Student: I want to learn what makes a binder better against YceI from Methylobacillus. The binder is a nanobody, and both chains are numbered sequentially from the first residue shown.
Target, YceI: MKKLSVAMLGMGLLLAQSAGADWTLDNEASVLNFVSIKKNTIGEVHRFSQLTGTISQDGAFKASIKLASVNTNIPTRDERMKTMLFDLANFPQADITGKTINAFKAPAAGEVKTEAVKLQLAINGKTIPLETRLRVAGLGKQGLLVSTIEPLLLDAAALGYGEGIDKLREVAQLPSISTVVPVTFSLVFEHQR
Starting nanobody: EVQLVESGGGLVRAGGSLRLSCAASLRNSDDTILEMGWFRQDPGKEREFVAAIAAKGDLTSYPDSVKGRFTISKDNARNAVYLQMNNLKPEDTAVYYCAVHVLRGGTPDEPVYWGQGTQVTVSS

Folding the sequences together gives this model.
């Protein structure tokens, strides 16, 4: 047990990679937004800038969101979220896994399909199931564009963020911040090969 | 709209201490300071968060890199914030910027104002 070989780790990683990924996420071409609502009437759009993801040919997919990459365009608020809300020491990322409900056939360039999907969202030590419909469009070089058709509506209080949101509200001297969080995304995936 | 005066930087040996100060002058009485703090930046690198303190209440925030070594405090009567930096390390060398998050009266605007920066250099 004391003689771990770098070759064994490298071979294991190569095998897992080749079995699991036909498409990988292009972070620079992709966007994921969420909305916060304060004073019941003021919506603000925020994003995470560090995303990774894969799609396999059978329609299985994974995505990861580094929560430290939150950007609200107010740098001091970004830091409050990292220190008061996200608990980055224990839960540095949100993970999405899932699979298409029907057999997946990647659209050809110029073709647009609707895919019903089942998702598991792992965030803040909780795992919740979601079902939604995604738009999948074929791009050149067998790439894919995957986007929300309808916003995902997350309950941040049920995810355990209620206390952190209340602290953020107090610092901002606001009467309210909504715990309903709409999420949209437009993700570009590059074909491997 | 808001003027910031920073002071307290300088050169210190590793293990030493420095205290930074930042005072904000508000031109409009309707404006409210929500939070004050510091960020730091090496040339060619991304700006890094150092510390923040809420103007109302006692909530403070620190990244793990400075937690336990740096202490932020405030004087609301002077609209001032202070950073006590103890047990300084060479990797703490940077330009330190005061940041003040303001809610402007009668608008949804919440600008952050930045000081001009003060150099902190920690020699080994």
């Amino acid at each position: 047990m004391k003689k771990l070989s770098v070759a064994m780790l490298g071979m294991g990683l190569l095998l897992a990679q080749s079995a699991g990924a036909d498409w990988t996420l292009d972070n620079e071409a992709s966007v994921l937004n969420f909305v916060s609502i304060k004073k019941n009437t003021i919506g603000e759009v925020h994003r995470f800038s560090q995303l990774t993801g894969t799609i396999s040919q059978d329609g299985a997919f994974k995505a990861s969101i580094k929560l430290a990459s939150v950007n609200t365009n107010i740098p001091t608020r970004d830091e409050r979220m990292k220190t008061m809300l996200f608990d980055l020491a224990n839960f540095p990322q949100a993970d999405i896994t899932g699979k298409t409900i029907n057999a997946f056939k990647a659209p050809a360039a110029g073709e647009v399909k609707t895919e019903a999907v089942k998702l598991q969202l792992a965030i803040n030590g909780k795992t919740i199931p979601l079902e939604t419909r995604l738009r999948v469009a074929g791009l050149g070089k067998q790439g894919l564009l995957v986007s929300t058709i309808e916003p995902l509506l997350l309950d941040a209080a049920a995810l355990g963020y209620g206390e952190g949101i209340d602290k953020l509200r107090e610092v901002a001297q606001l009467p309210s911040i909504s715990t309903v969080v709409p999420v949209t995304f437009s993700l570009v995936f590059e074909h491997q090969r | 709209e808001v003027q910031l005066v920073e002071s307290g930087g300088g050169l210190v040996r590793a293990g030493g201490s420095l205290r930074l100060s930042c005072a904000a002058s508000l031109r409009n009485s309707d404006d409210t300071i929500l939070e004050m703090g510091w960020f730091r930046q090496d040339p060619g690198k991304e700006r890094e968060f150092v510390a923040a303190i809420a103007a109302k209440g006692d909530l403070t925030s620190y990244p793990d890199s400075v937690k336990g070594r740096f202490t932020i405090s405030k004087d609301n009567a002077r609209n001032a914030v202070y950073l006590q930096m103890n047990n300084l390390k060479p990797e703490d060398t940077a330009v330190y910027y005061c940041a003040v998050h303001v809610l402007r009266g009668g608008t949804p605007d919440e600008p952050v104002y930045w000081g001009q920066g003060t150099q902190v250099t920690v020699s080994s």
How does the starting design sit?

Tutor: In the model, all three CDRs and some framework residues touch the target. In CDR1, Leu34 packs against target Ala172 and Gln173, while Glu35 forms a salt bridge with target Arg80 and also touches Val171. In CDR2, Leu59 rests on target Met84 and Val171, and Ser61 hydrogen-bonds to Thr83. In CDR3, His101 hydrogen-bonds to target Arg80 and Glu110 pairs with Lys38. Framework Phe39 covers target Pro75, Thr76 and Glu79. The structures are models, and every verdict on binding comes from a computed score of the interface, not from an experiment.

Student: Start with CDR1 and CDR2 together. Is this binder improved by E35Q with L59T?

Tutor: It appears not; predicted binding worsens, so the parent sequence stays as it is. Gln35 keeps a hydrogen bond to target Arg80 but loses the salt bridge and the contact with Val171. Thr59 still touches Met84 and Val171. Losing the negative charge opposite Arg80 probably hurts, though the two replacements are not separated here.

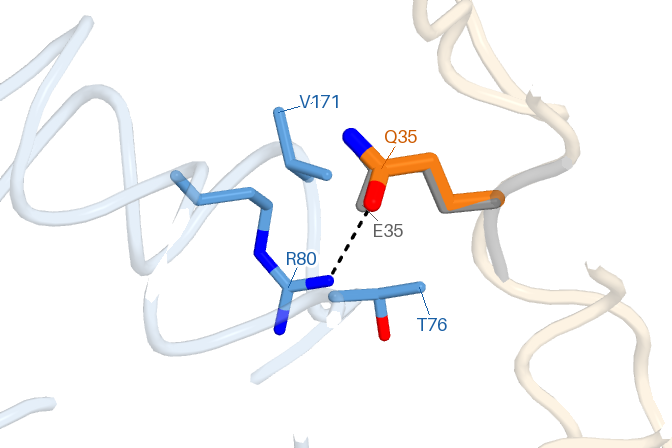
E35Q beside target Thr76, Arg80 and Val171, with the old side chain in gray, the new one in orange and the target in blue. These views use one predicted model apiece and draw its polar contacts as dashes; the text counts only contacts that most of the models share.

Student: Next is CDR3. If P108G were made, would you call the result a stronger or weaker binder?

Tutor: Stronger, by prediction, and Gly108 joins the parent sequence. Neither Pro108 nor Gly108 has a steady contact with the target, so the contacts don't explain the gain. Glycine is more flexible than proline, which may let the loop settle differently, but that is only a possibility.

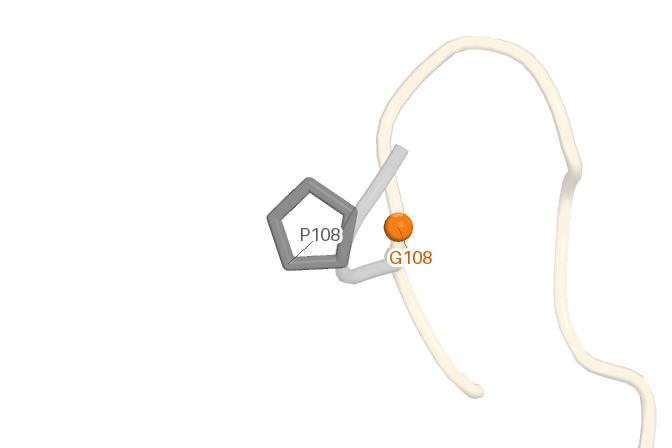
P108G in CDR3, with no target residue close enough to be drawn.

Student: Back to CDR1 and CDR2. Does L34Q with L59F favour binding or disfavour it?

Tutor: It disfavours it, by a large predicted margin, and the parent sequence is kept. Leu34 packs on target Ala172 and Gln173, whereas Gln34 has no steady contact. Phe59 keeps Val171 but loses Lys167. Nearby, Glu35 shifts from Arg80 and Val171 towards Thr76. A polar side chain probably suits the spot beside Ala172 less well than leucine, but the pair can't tell us which replacement does the harm.

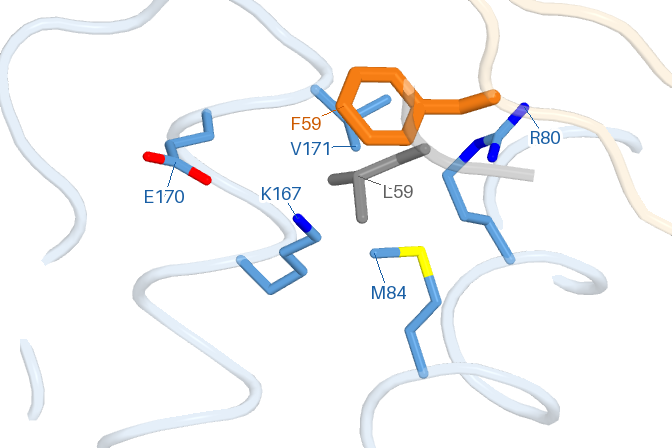
L59F beside target Arg80, Met84, Lys167, Glu170 and Val171.

Student: Two CDR2 replacements now: does L59I with S61N weaken binding?

Tutor: No, predicted binding looks about the same, and the parent sequence doesn't change. Ile59 still packs on target Val171, exchanging Lys167 for Met84 and Glu170. Asn61 keeps the hydrogen bond to Thr83 that Ser61 makes, and adds one to the backbone of Glu79. Both new side chains resemble the old ones in character, which may be why so little changes overall.

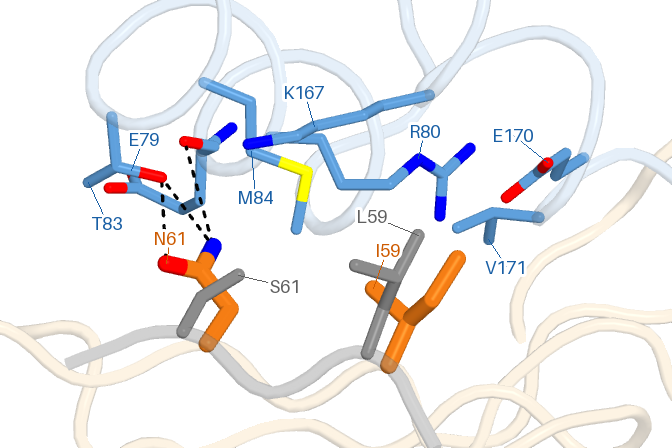
L59I and S61N beside target Glu79, Arg80, Thr83, Met84, Lys167, Glu170 and Val171.

Student: In CDR3, Val112 packs on target Thr76. Would the V112I variant bind the target better or worse than the parent sequence?

Tutor: Far worse, according to the prediction, so Val112 stays. Ile112 packs on target Ile74 and Pro75 instead of Thr76. Elsewhere, His101 loses its hydrogen bond to Arg80 and Leu59 loses Lys167. Isoleucine is only slightly larger than valine, but the extra bulk may be enough to disturb these neighbours.

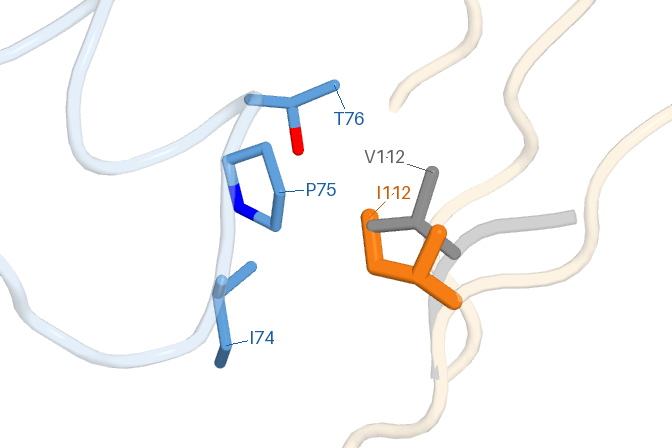
V112I beside target Ile74, Pro75 and Thr76.

Student: Is this binder improved by L34W with L59I, in CDR1 and CDR2?

Tutor: It appears not; predicted binding is far worse, and the parent sequence stands. The model gives no reliable placement for this variant, so its new contacts can't be read. L59I is also part of a pair that scores about level with its parent, so suspicion falls on the much bulkier Trp34. That remains an inference, because L34W is never tried alone.

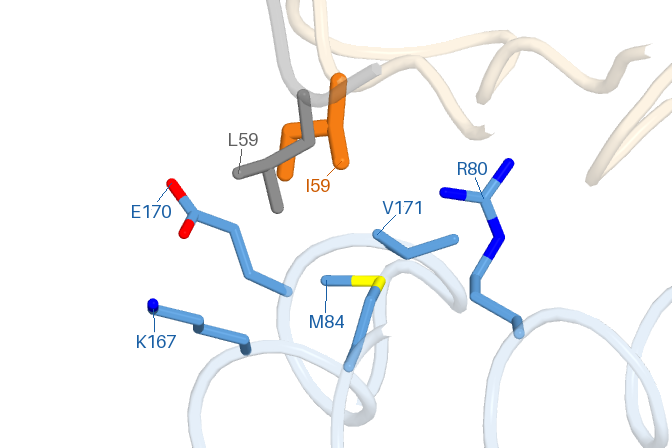
L59I beside target Arg80, Met84, Lys167, Glu170 and Val171.

Student: Ile33, also in CDR1, only grazes target Gln173. If I33R were made, would you call the result a stronger or weaker binder?

Tutor: Much weaker, by prediction, so Ile33 remains. Arg33 does gain a hydrogen bond to target Gln173, but the whole binding pose shifts. Leu34 loses Ala172 and Gln173, and Glu35 loses Val171. The large, charged side chain probably costs more in displaced neighbours than its new bond returns.

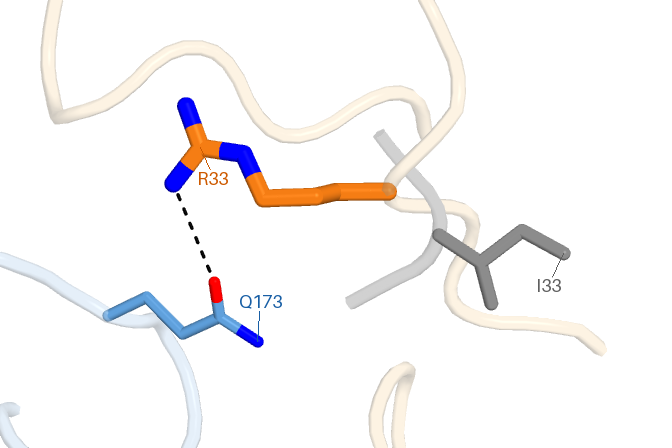
I33R beside target Gln173.

Student: Lys56 in CDR2 packs on that same Gln173. Does K56H favour binding or disfavour it?

Tutor: Neither, it seems; the predicted result is about level, and the parent sequence keeps Lys56. His56 packs on target Gln173 just as Lys56 does. That preserved contact probably accounts for the small effect.

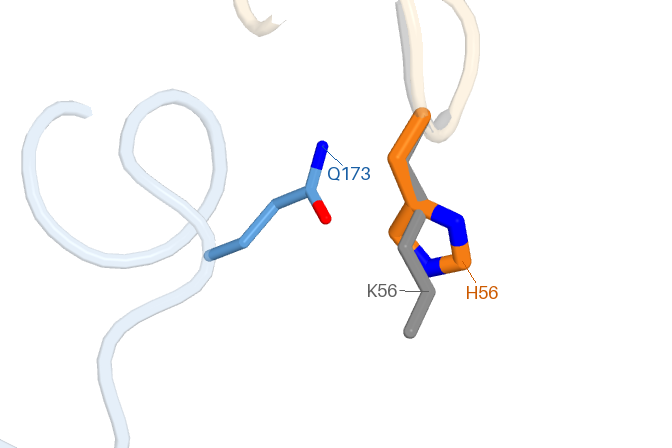
K56H beside target Gln173.

Student: Does E35P with L59P weaken binding?

Tutor: Yes, severely, by prediction, and neither proline is kept. The variant has no trustworthy modelled pose, so no new contacts can be described. Proline can't supply the negative charge that Glu35 offers target Arg80, which probably contributes, but the effect of P59 isn't separated from it.

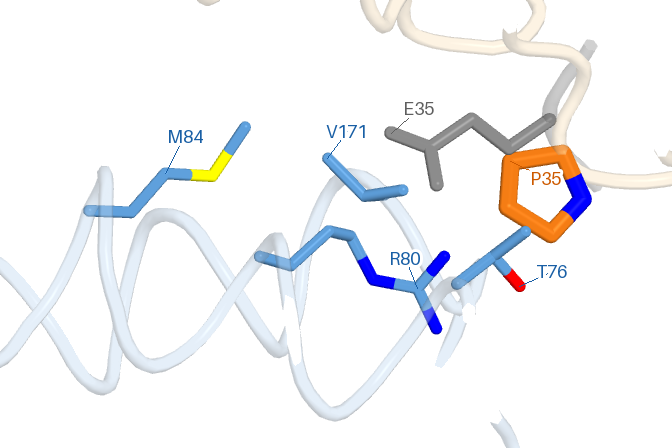
E35P, laid onto the earlier design's pose, beside target Thr76, Arg80, Met84 and Val171.

Student: Now a shorter acid in CDR1 and a new charge in CDR3. Would the E35D and L103R variant bind the target better or worse than the parent sequence?

Tutor: Better, by prediction, and both replacements carry forward. Asp35 keeps the salt bridge with target Arg80 and the contact with Val171. Leu103 has no steady contact, while Arg103 hydrogen-bonds to the backbone of Ala172, despite sitting near the like-charged Lys38. Ser61 and the backbone of Leu59 also gain hydrogen bonds to Arg80, while His101 loses its own. The added polar contacts probably outweigh that loss, but credit can't be divided between the two replacements.

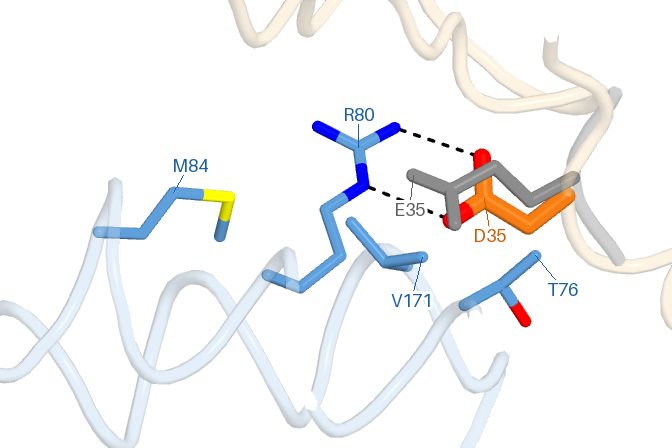
E35D beside target Thr76, Arg80, Met84 and Val171.

Student: Is this binder improved by D109R, further along CDR3?

Tutor: It appears not; predicted binding is about the same, and Asp109 stays. Neither Asp109 nor Arg109 has a steady contact with the target. With no partner on either side of the swap, a small effect is unsurprising.

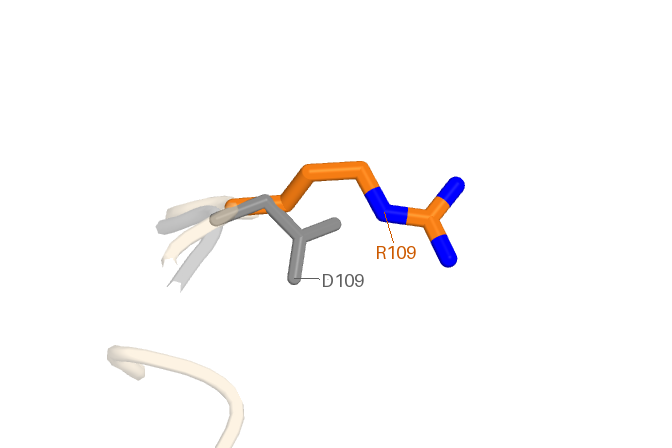
D109R in CDR3, with no target residue close enough to be drawn.

Student: Asp35 is now in the parent sequence. If D35N were made, would you call the result a stronger or weaker binder?

Tutor: Far weaker, by prediction, so Asp35 stays. Asn35 still packs on target Arg80, but the salt bridge and the Val171 contact are gone. Leu59 also loses its backbone hydrogen bond to Arg80. This replacement is made alone and barely alters size, so the missing negative charge is the likeliest cause.

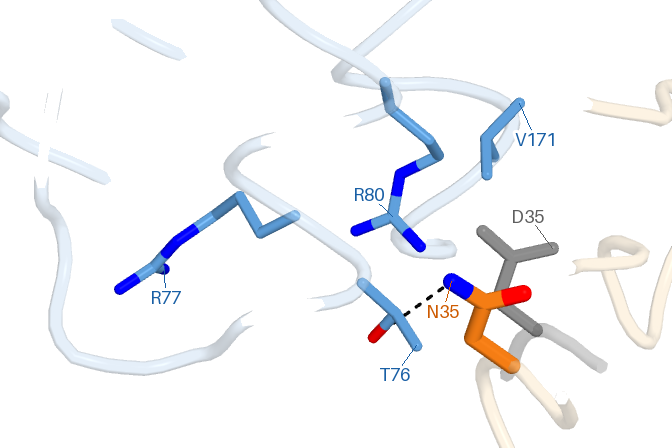
D35N beside target Thr76, Arg77, Arg80 and Val171.

Student: Ala52 in CDR2 only brushes target Arg80. Does A52L favour binding or disfavour it?

Tutor: It favours it, by prediction, and Leu52 enters the parent sequence. Leu52 packs on both target Thr76 and Arg80, and Val112 regains contact with Thr76, though Leu59 gives up Met84. The larger nonpolar side chain probably fills space that alanine leaves open.

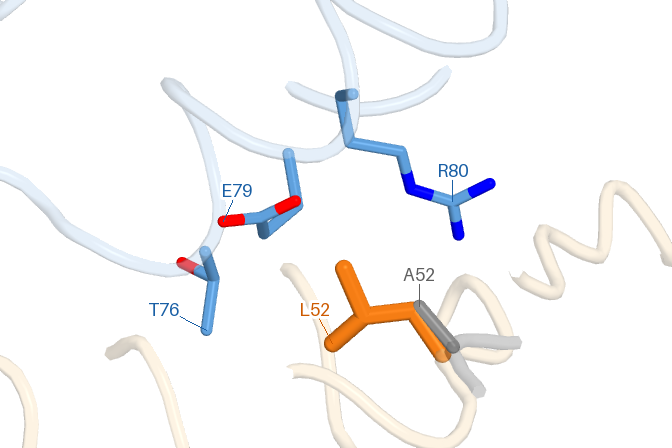
A52L beside target Thr76, Glu79 and Arg80.

Student: What about an aromatic ring there: does L52Y weaken binding?

Tutor: Yes, greatly, by prediction, and Leu52 is retained. Tyr52 still packs on target Thr76 and Arg80, so its own contacts don't explain the drop. Elsewhere, Leu34 loses Ala172 and Gln173, and Ile33 loses its backbone hydrogen bond to Gln173. The bulkier, more polar ring may disturb the neighbouring CDR1.

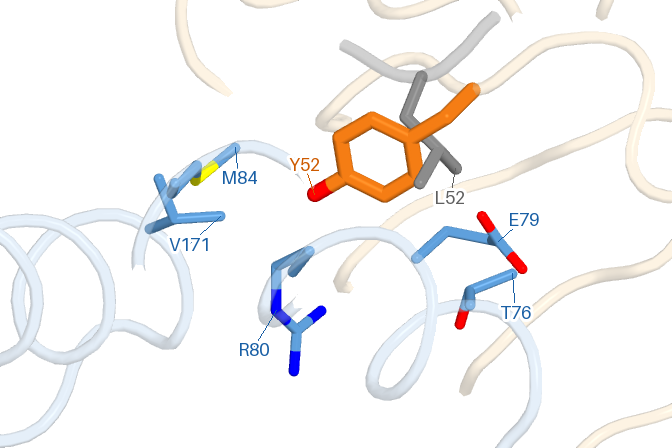
L52Y beside target Thr76, Glu79, Arg80, Met84 and Val171.

Student: Thr32 in CDR1 barely reaches target Gln173. Would the T32K variant bind the target better or worse than the parent sequence?

Tutor: Neither; it comes out about the same by prediction, and Thr32 stays. Lys32 packs on target Gln173 more fully, yet this brings no predicted gain. Extra contact at this edge of the interface seems to count for little.

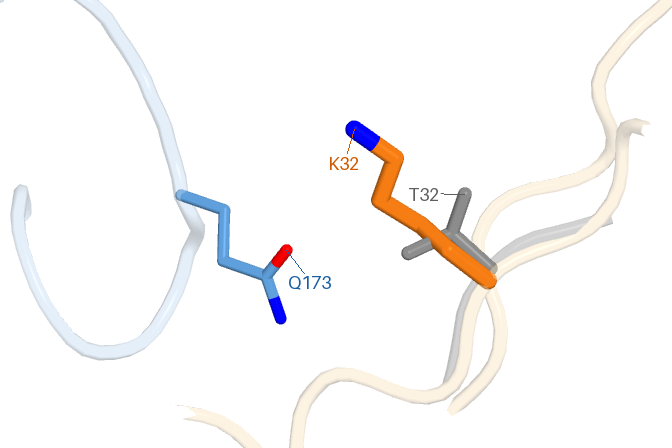
T32K beside target Gln173.

Student: That is the last step, so which design is best?

Tutor: The parent sequence as it now stands, with E35D, A52L, L103R and P108G. It is predicted to bind far better than the starting design, and its modelled interface is confident. Whether it really binds is unknown.
Final nanobody: EVQLVESGGGLVRAGGSLRLSCAASLRNSDDTILDMGWFRQDPGKEREFVALIAAKGDLTSYPDSVKGRFTISKDNARNAVYLQMNNLKPEDTAVYYCAVHVRRGGTGDEPVYWGQGTQVTVSS

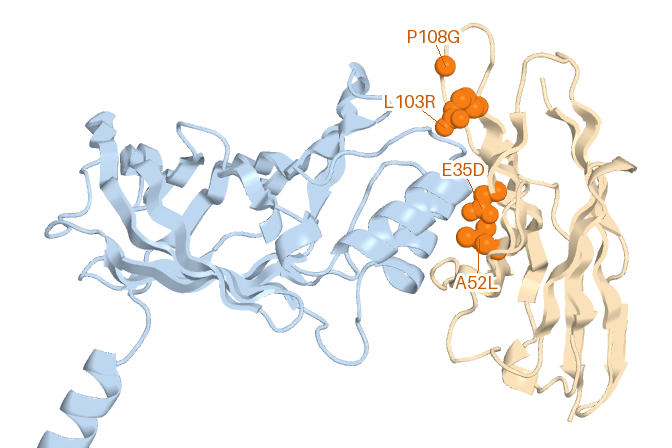
The whole final complex, with the target in pale blue, the binder in pale orange and the side chains that differ from the start as orange spheres.

Student: So what does this target want from a binder?

Tutor: The predictions favor an acid at position 35, facing target Arg80. Losing that charge goes with poorer predictions each time, and D35N shows it alone. Aspartate is in the best design, but its edge over glutamate isn't isolated from L103R.

At position 52, they favor a mid-sized nonpolar side chain: leucine beats alanine, and tyrosine falls far behind. Position 112 favors valine over isoleucine. Position 33 favors isoleucine over arginine, which disturbs the pose.

Leucine at 34, against target Ala172 and Gln173, looks worth keeping, though glutamine and tryptophan are tried there only alongside changes at 59. Position 59 lies near target Val171 and seems to accept leucine or isoleucine; threonine, phenylalanine and proline appear only in losing pairs, so their own effects are uncertain. Asparagine at 61 looks tolerable on similar evidence.

Positions 32, 56 and 109 appear forgiving of the single replacements tried. Glycine at 108 is favored without a contact to explain it. Above all, avoid removing the charge opposite Arg80, and don't assume that a new contact pays for a disturbed neighbour.